# Reading an antibody interface on a Ras-associating domain

A tyrosine on one of the target's helices meets three antibody loops at once, with a glutamate as its neighbor. The target is a Ras-associating domain-containing protein from Ecdysozoa, possibly just one domain of it, and the binder is an antibody Fv. All structures and binding effects here are computed, not measured, and may be mistaken.

Target: MELKVYVDNLPRLISGINRRTTCQEVIYALAHATGKTGRFVLVEKWRTSERSLAPHDKPLELLLKWGEYAQDVQFVLRCLGEHRAPSRASDETNDVPGAGGSAF

Starting design: VH: QVQLVQSGGEVKKPGASVKVSCKASGYTSTNYAISWVRQAPGQGLEWMGWIYVAYGISNYEQKFQGRVTMTTDTSTGTAYMELRSLTSDDTAVYYCARRIIERTSPDEDTMTVVWGQGTTVTVSS VL: DIQLTQSPDSLAVSLGERATINCKSSQSLYDSRIKKEVLAWYQQKPGQPPKLLIYWASNRASGVPDRFSGSGSGTDFTLTISSLQAEDVAVYYCQQNAGVTSTFGGGTKVDIK

Numbering is sequential along each chain. Antibody residues carry VH or VL, and unprefixed residues, such as that tyrosine, Tyr69, belong to the target. Each candidate is compared with the running best, initially the starting design, and its edits carry forward only if it takes over.

## 1. VH Asp109 to Lys, VL Val38 to Thr

VH Asp109 in CDR-H3 forms a salt bridge with Arg47, and VL Val38 in CDR-L1 rests against Tyr69. What follows from a reversed charge and an added hydroxyl?

Prediction: The pair is predicted to be deleterious. The lysine puts positive charge beside Arg47, and the threonine makes no lasting contact. Either change could be responsible.

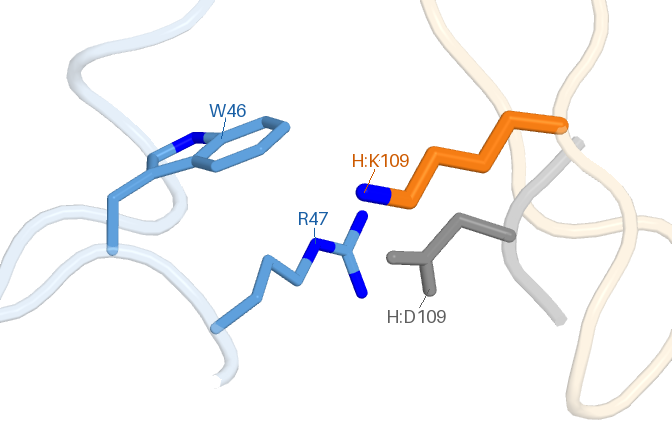
VH Asp109 to Lys near Trp46 and Arg47, with the old side chain gray, the new one orange and target residues blue. These views use one predicted model apiece and draw its polar contacts as dashes; the description keeps to bonds found in a majority of the models.

## 2. VH Trp50 to Phe, VH Tyr55 to Lys

In CDR-H2, VH Trp50 covers Leu64 and Gly67. VH Tyr55 touches Met1, Glu2, Leu60 and Leu63 and hydrogen-bonds to the Glu2 backbone. How do these replacements fare?

Prediction: Together they are predicted to be deleterious. Phenylalanine keeps both of the tryptophan's contacts, but lysine retains only Met1, suggesting that a charged chain covers this largely hydrophobic patch poorly.

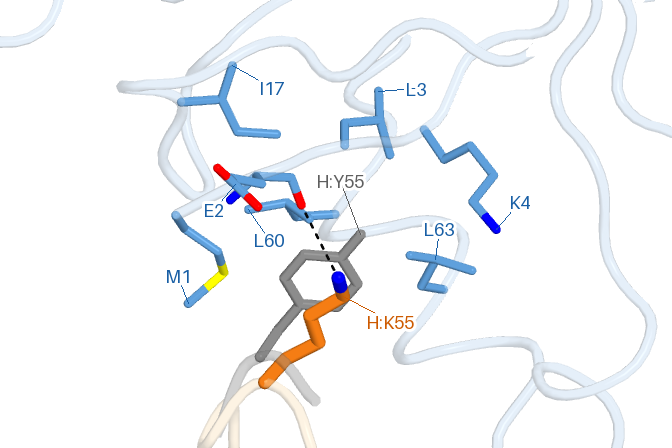
VH Tyr55 to Lys beside Met1, Glu2, Leu60 and Leu63.

## 3. VH Ala54 to Pro, VH Ile101 to Arg

VH Ala54 only grazes Met1. VH Ile101 lies against Arg47 and Tyr69, its backbone hydrogen-bonding to Arg47. What do proline and arginine bring?

Prediction: The combination is predicted to be neutral. Proline has no stable contact. Arginine gains a salt bridge with Asp72 but gives up the isoleucine's contacts and sits near the like-charged Arg47, so gains and losses may cancel.

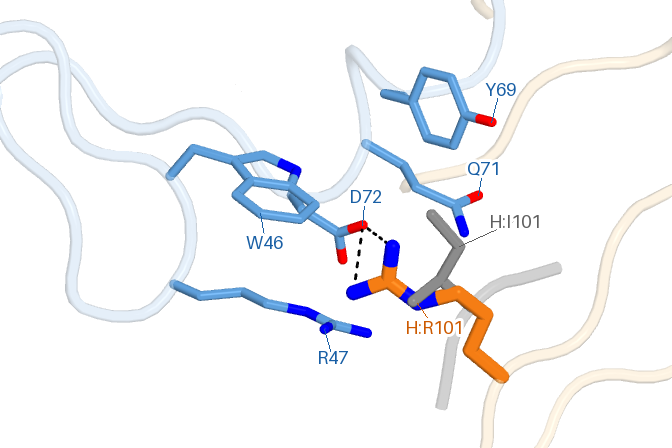
VH Ile101 to Arg among Arg47, Tyr69 and Asp72.

## 4. VH Tyr52 to Leu

VH Tyr52 in CDR-H2 leans on Leu63 and Ala70. How does a smaller, aliphatic side chain compare?

Prediction: This edit is predicted to be beneficial and enters the running best. Leucine keeps both contacts and adds Gln71, although VH Tyr55 loses its hydrogen bond to Glu2. The branched side chain may fit the helix better in this setting.

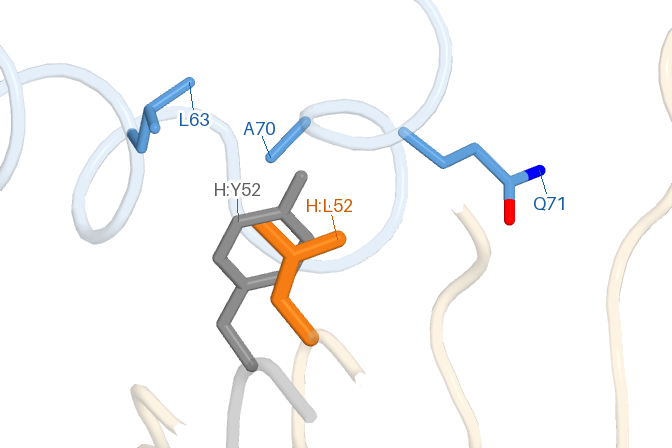
VH Tyr52 to Leu against Leu63, Ala70 and Gln71.

## 5. VL Arg33 to Lys, VL Lys36 to Arg

In CDR-L1, VL Arg33 touches Trp66 and hydrogen-bonds to the Lys65 backbone, while VL Lys36 has no regular partner. Does exchanging these cations matter?

Prediction: The exchange is predicted to be beneficial, and both edits carry forward. VL Lys33 stays on Trp66, with a backbone hydrogen bond to Ser49 and none to Lys65. VL Arg36 reaches Trp46, plausibly because its flat guanidinium group suits an aromatic ring.

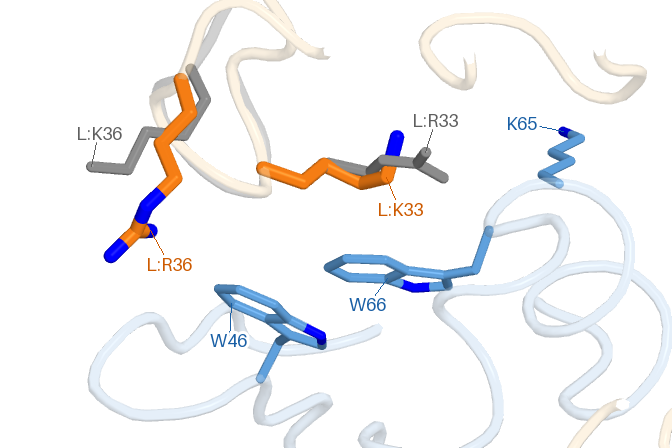
VL Arg33 to Lys and VL Lys36 to Arg, with Trp46, Lys65 and Trp66.

## 6. VH Tyr32 to Phe, VH Ala33 to Val

In CDR-H1, VH Tyr32 brushes Gln71, and VH Ala33 meets it through packing and a backbone hydrogen bond. What comes of making both more hydrophobic?

Prediction: These edits are predicted to be beneficial and join the running best. Phenylalanine stays peripheral, while valine keeps the Gln71 interactions and also reaches Glu68. Valine may fill spare room, although VH Leu52 loses Leu63 and Ala70.

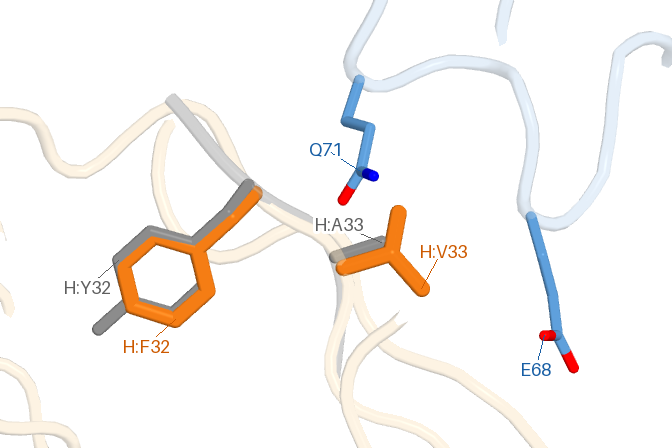
VH Tyr32 to Phe and VH Ala33 to Val beside Glu68 and Gln71.

## 7. VH Tyr55 to Asp

VH Tyr55 now spans Met1, Leu3, Leu60 and Leu63. How does a short acid behave here?

Prediction: Aspartate is predicted to be deleterious. It keeps only Leu63, and VH Asn31 loses a hydrogen bond to Gln71. New contacts elsewhere apparently cannot make up for placing a small, charged group on a nonpolar surface.

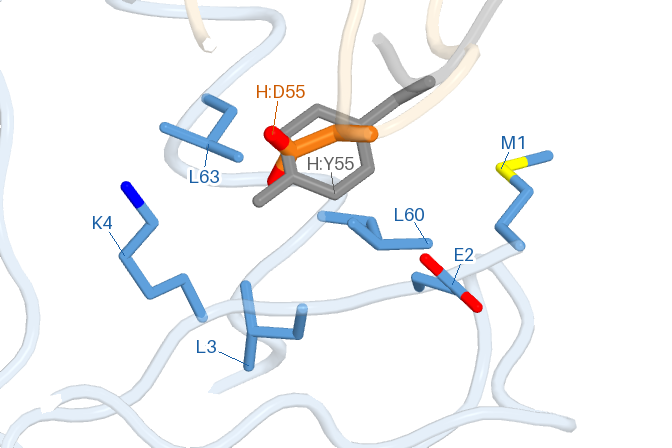
VH Tyr55 to Asp near Met1, Leu3, Leu60 and Leu63.

## 8. VH Tyr55 to Pro, VH Asp109 to Thr

VH Tyr55 covers that same patch, and VH Asp109 pairs with Arg47. What happens with compact, uncharged residues at both?

Prediction: The candidate is predicted to be strongly deleterious, and it yields no reliable binding arrangement from which to read contacts. Removing an aromatic ring and a salt bridge together is a plausible cause.

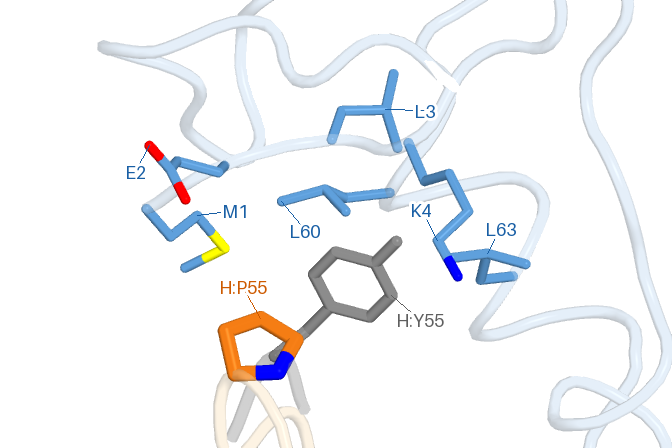
VH Tyr55 to Pro, laid onto the earlier design's pose, with Met1, Leu3, Leu60 and Leu63.

## 9. VH Ser35 to Asn, VH Leu52 to Met

VH Ser35 hydrogen-bonds to Glu68, and VH Leu52 touches Gln71. What is the effect of lengthening both?

Prediction: The edits are predicted to be deleterious. The binder shifts, methionine settles on Leu63 and Leu64, and asparagine finds no steady partner. VH Val33 loses its Glu68 contact and its hydrogen bond to Gln71, suggesting a disturbed fit along the helix.

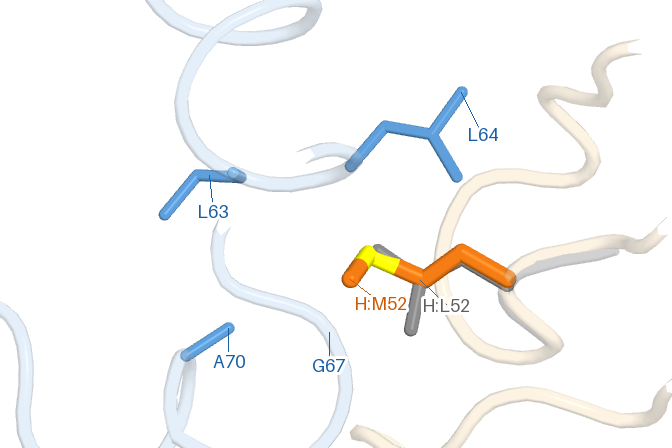
VH Leu52 to Met, with the old binder laid onto the new pose, near Leu63, Leu64, Gly67 and Ala70.

## 10. VH Leu52 to Tyr, VH Tyr55 to Phe, VH Ile101 to Ser

VH Leu52 touches Gln71, VH Tyr55 covers the Met1 patch, and VH Ile101 contacts Arg47 and Tyr69. How does this trio fare?

Prediction: It is predicted to be beneficial and becomes the running best. VH Tyr52 reaches Ala70 and Gln71, VH Phe55 keeps the patch and adds Glu2, and VH Ser101 only skims Arg47 and Asp72. VH Arg99 trades its Glu68 salt bridge for one with Asp72 and hydrogen-bonds to the Glu68 backbone. Serine may make room for this, but no edit can be credited alone.

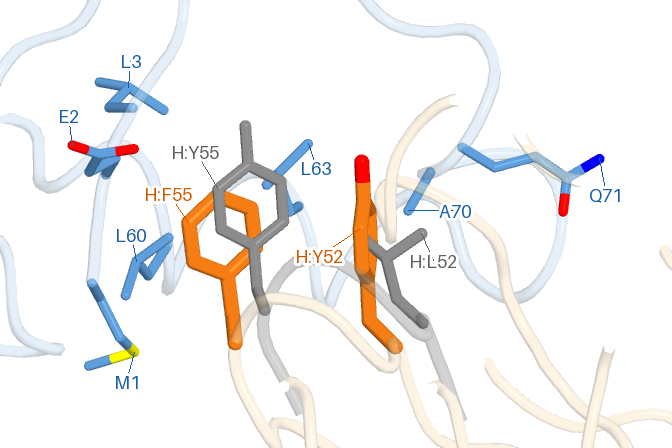
VH Tyr55 to Phe and VH Leu52 to Tyr, with Met1, Leu3, Leu60, Leu63, Ala70 and Gln71.

## 11. VH Val53 to Leu, VH Ser101 to Ile, VL Ile34 to Pro

VH Val53 has no steady contact, VH Ser101 lightly meets Arg47 and Asp72, and VL Ile34 packs against Trp46 and Tyr69. What do these edits do?

Prediction: They are predicted to be strongly deleterious. The binder moves, none of the new residues holds a contact, and VH Arg99 loses its bonds to Glu68 and Asp72. Since earlier designs accommodate VH Ile101, suspicion falls more on the proline, which may distort CDR-L1.

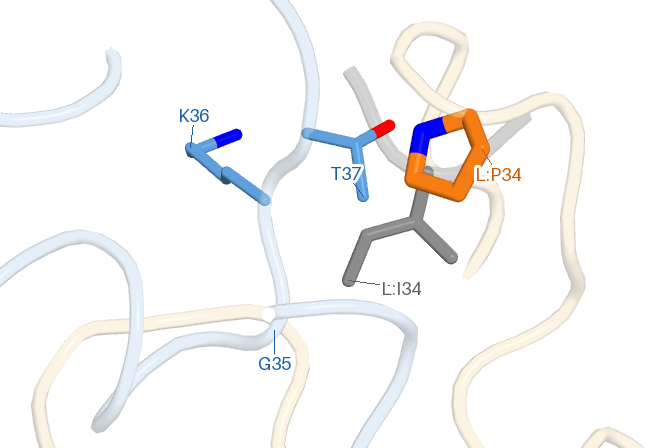
VL Ile34 to Pro, with the old binder laid onto the new pose, near the target's Gly35, Lys36 and Thr37.

## 12. VL Lys35 to His, VL Asn97 to Phe

VL Lys35 grazes Thr48 and Ser49, and VL Asn97 in CDR-L3 hydrogen-bonds to Glu68. How do two rings compare?

Prediction: This pair is predicted to be deleterious. Histidine merely brushes Ser49. Phenylalanine meets Tyr69, but VH Met111 loses that contact. The ring cannot donate a hydrogen bond to Glu68, which may explain the cost.

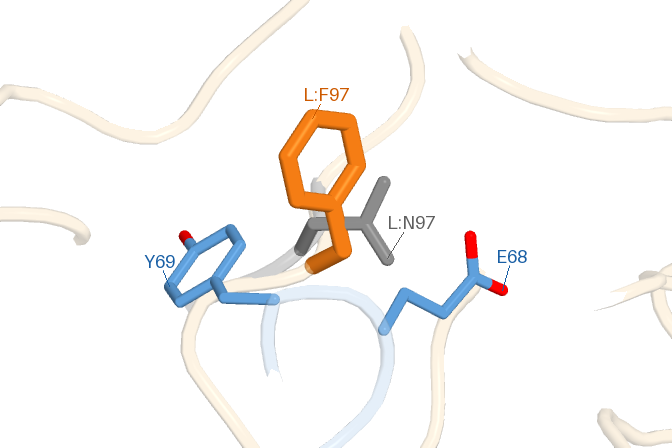
VL Asn97 to Phe beside Glu68 and Tyr69.

## 13. VL Arg36 to Lys, VL Glu37 to Asn

VL Arg36 now only skims Trp46, and VL Glu37 has no regular target partner. Does altering them register?

Prediction: The change is predicted to be neutral. Neither new residue makes a lasting contact, consistent with both positions lying at the margin of the interface.

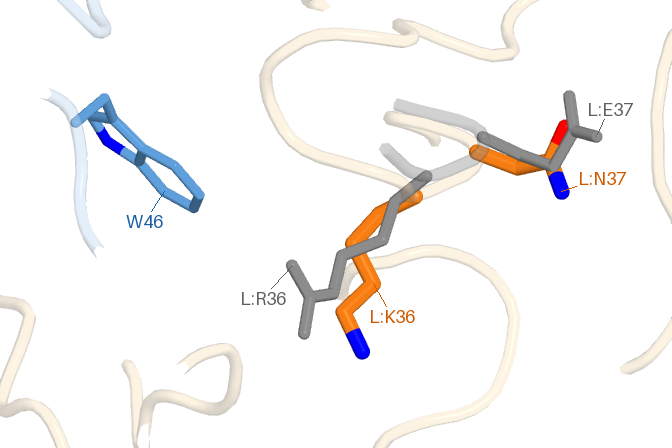
VL Arg36 to Lys and VL Glu37 to Asn near Trp46.

## 14. VH Trp50 to His, VH Phe55 to Arg, VH Arg99 to Leu

VH Trp50 covers Leu64, Gly67 and Glu68, and VH Phe55 covers the Met1 patch. VH Arg99 engages Glu68, Tyr69, Gln71 and Asp72. What results from replacing all three?

Prediction: The set is predicted to be strongly deleterious, with no dependable placement on the target. Two aromatic surfaces and a polar network change at once, so their separate costs are unknown.

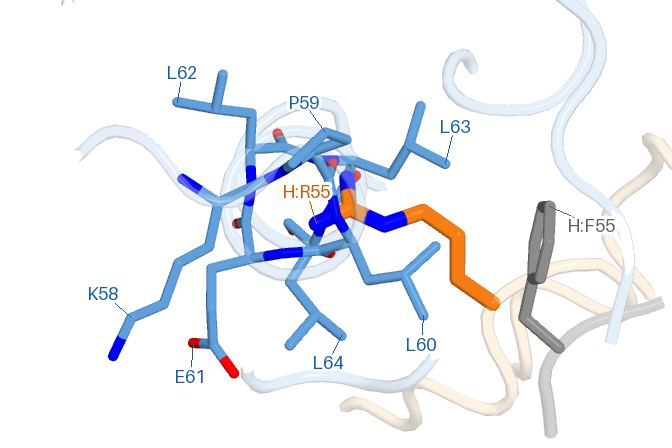
VH Phe55 to Arg, laid onto the earlier design's pose, near Leu60, Leu63 and Leu64.

## 15. VH Phe32 to Tyr, VH Tyr52 to Leu, VH Phe55 to Arg

VH Phe32 brushes Gln71, VH Tyr52 touches Ala70 and Gln71, and VH Phe55 lies on the Met1 patch. How do two reversions combine with an arginine?

Prediction: The combination is predicted to be strongly deleterious. Tyrosine remains peripheral, leucine keeps only Gln71, and arginine leaves the patch and sits near the positive Lys4. Both reverted residues appear in an earlier running best, making arginine the likeliest cause.

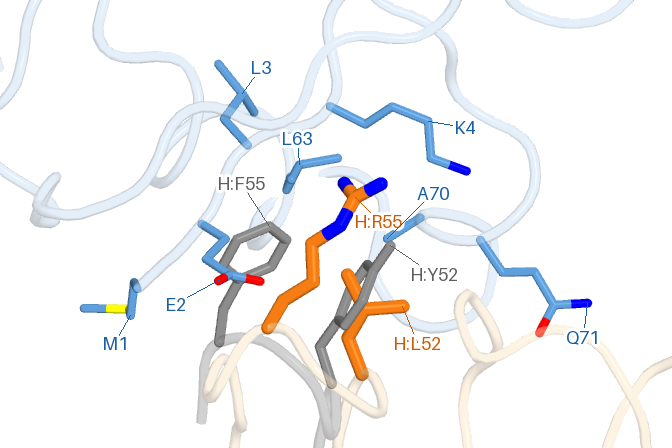
VH Phe55 to Arg and VH Tyr52 to Leu, with Met1, Lys4, Leu63, Ala70 and Gln71.

## 16. VH Asn31 to His, VL Trp56 to Ile

VH Asn31 grazes Lys4 and Gln71. VL Trp56 in CDR-L2 rests on Trp46 and hydrogen-bonds to Tyr69. What changes with histidine and isoleucine?

Prediction: The edits are predicted to be deleterious. Histidine only skims Glu2 and Gln71. Isoleucine touches both aromatic residues but cannot supply the hydrogen bond, a possible cause. VH Asp107 also loses its hydrogen bond to Thr48.

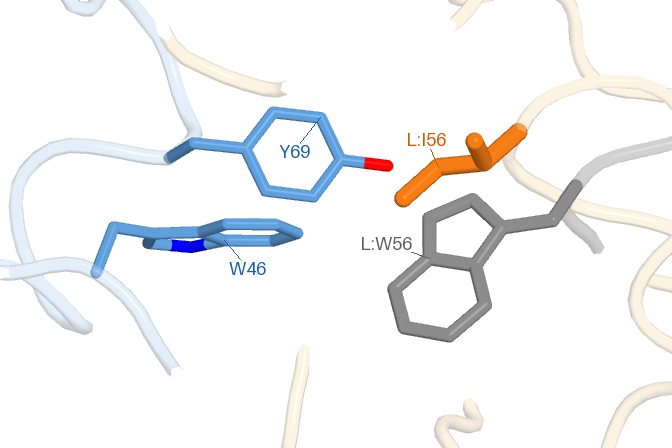
VL Trp56 to Ile against Trp46 and Tyr69.

## 17. VL Lys33 to Asp, VL Val38 to Asn

VL Lys33 lies on Trp66 with its backbone bonded to Ser49, and VL Val38 touches Tyr69. How do an acid and an amide fare?

Prediction: The pair is predicted to be strongly deleterious. Aspartate keeps Trp66 but loses Ser49. Asparagine adds a hydrogen bond to Tyr69, yet VH Met111 loses Tyr69 and VL Asn97 loses Glu68. A tryptophan face generally favors cations, though these contacts only partly explain so large a drop.

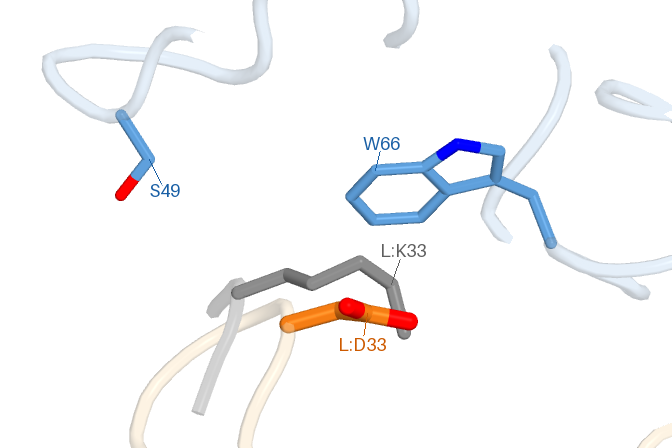
VL Lys33 to Asp beside Ser49 and Trp66.

## What the target wants

Candidate 10 is the overall best, predicted to be far better than the start, with a confidently modelled interface. It differs by VH Phe32, Val33, Phe55 and Ser101, and VL Lys33 and Arg36.

Final design: VH: QVQLVQSGGEVKKPGASVKVSCKASGYTSTNFVISWVRQAPGQGLEWMGWIYVAFGISNYEQKFQGRVTMTTDTSTGTAYMELRSLTSDDTAVYYCARRISERTSPDEDTMTVVWGQGTTVTVSS VL: DIQLTQSPDSLAVSLGERATINCKSSQSLYDSKIKREVLAWYQQKPGQPPKLLIYWASNRASGVPDRFSGSGSGTDFTLTISSLQAEDVAVYYCQQNAGVTSTFGGGTKVDIK

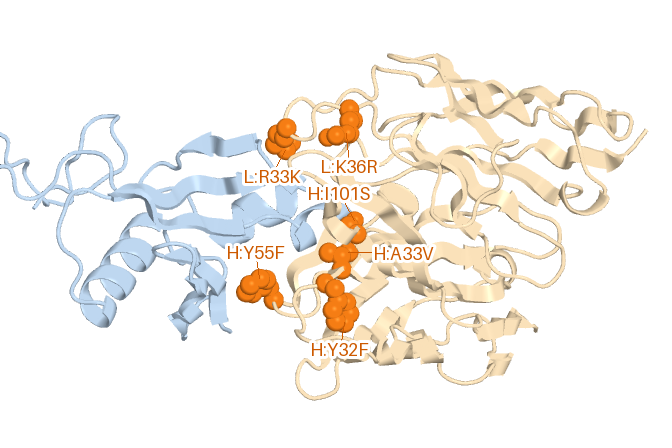
The final complex, with the target pale blue, the binder pale orange and side chains that differ from the start as orange spheres.

The predictions favor an aromatic ring at VH 55 over Met1, Leu3, Leu60 and Leu63, with VH Trp50 on the adjoining helix. VH 52 accepts leucine or tyrosine depending on context, VH Val33 fits beside Glu68 and Gln71, and VH 101 can be small.

Around the charged residues, they favor hydrogen-bond donors for Glu68 (VH Ser35, VH Trp47 and VL Asn97), VH Arg99 for Asp72 and VH Asp109 for Arg47. The aromatic cluster of Trp46, Trp66 and Tyr69 suits hydrophobic VL Ile34 and VL Val38, the ring and donor of VL Trp56, and a cation at VL 33.

The predictions disfavor charge at VH 55 and, less certainly because those edits come in groups, proline at VH 55 or VL 34, an acid at VL 33, polar residues at VL 38, and losing the partners of Glu68 or Arg47.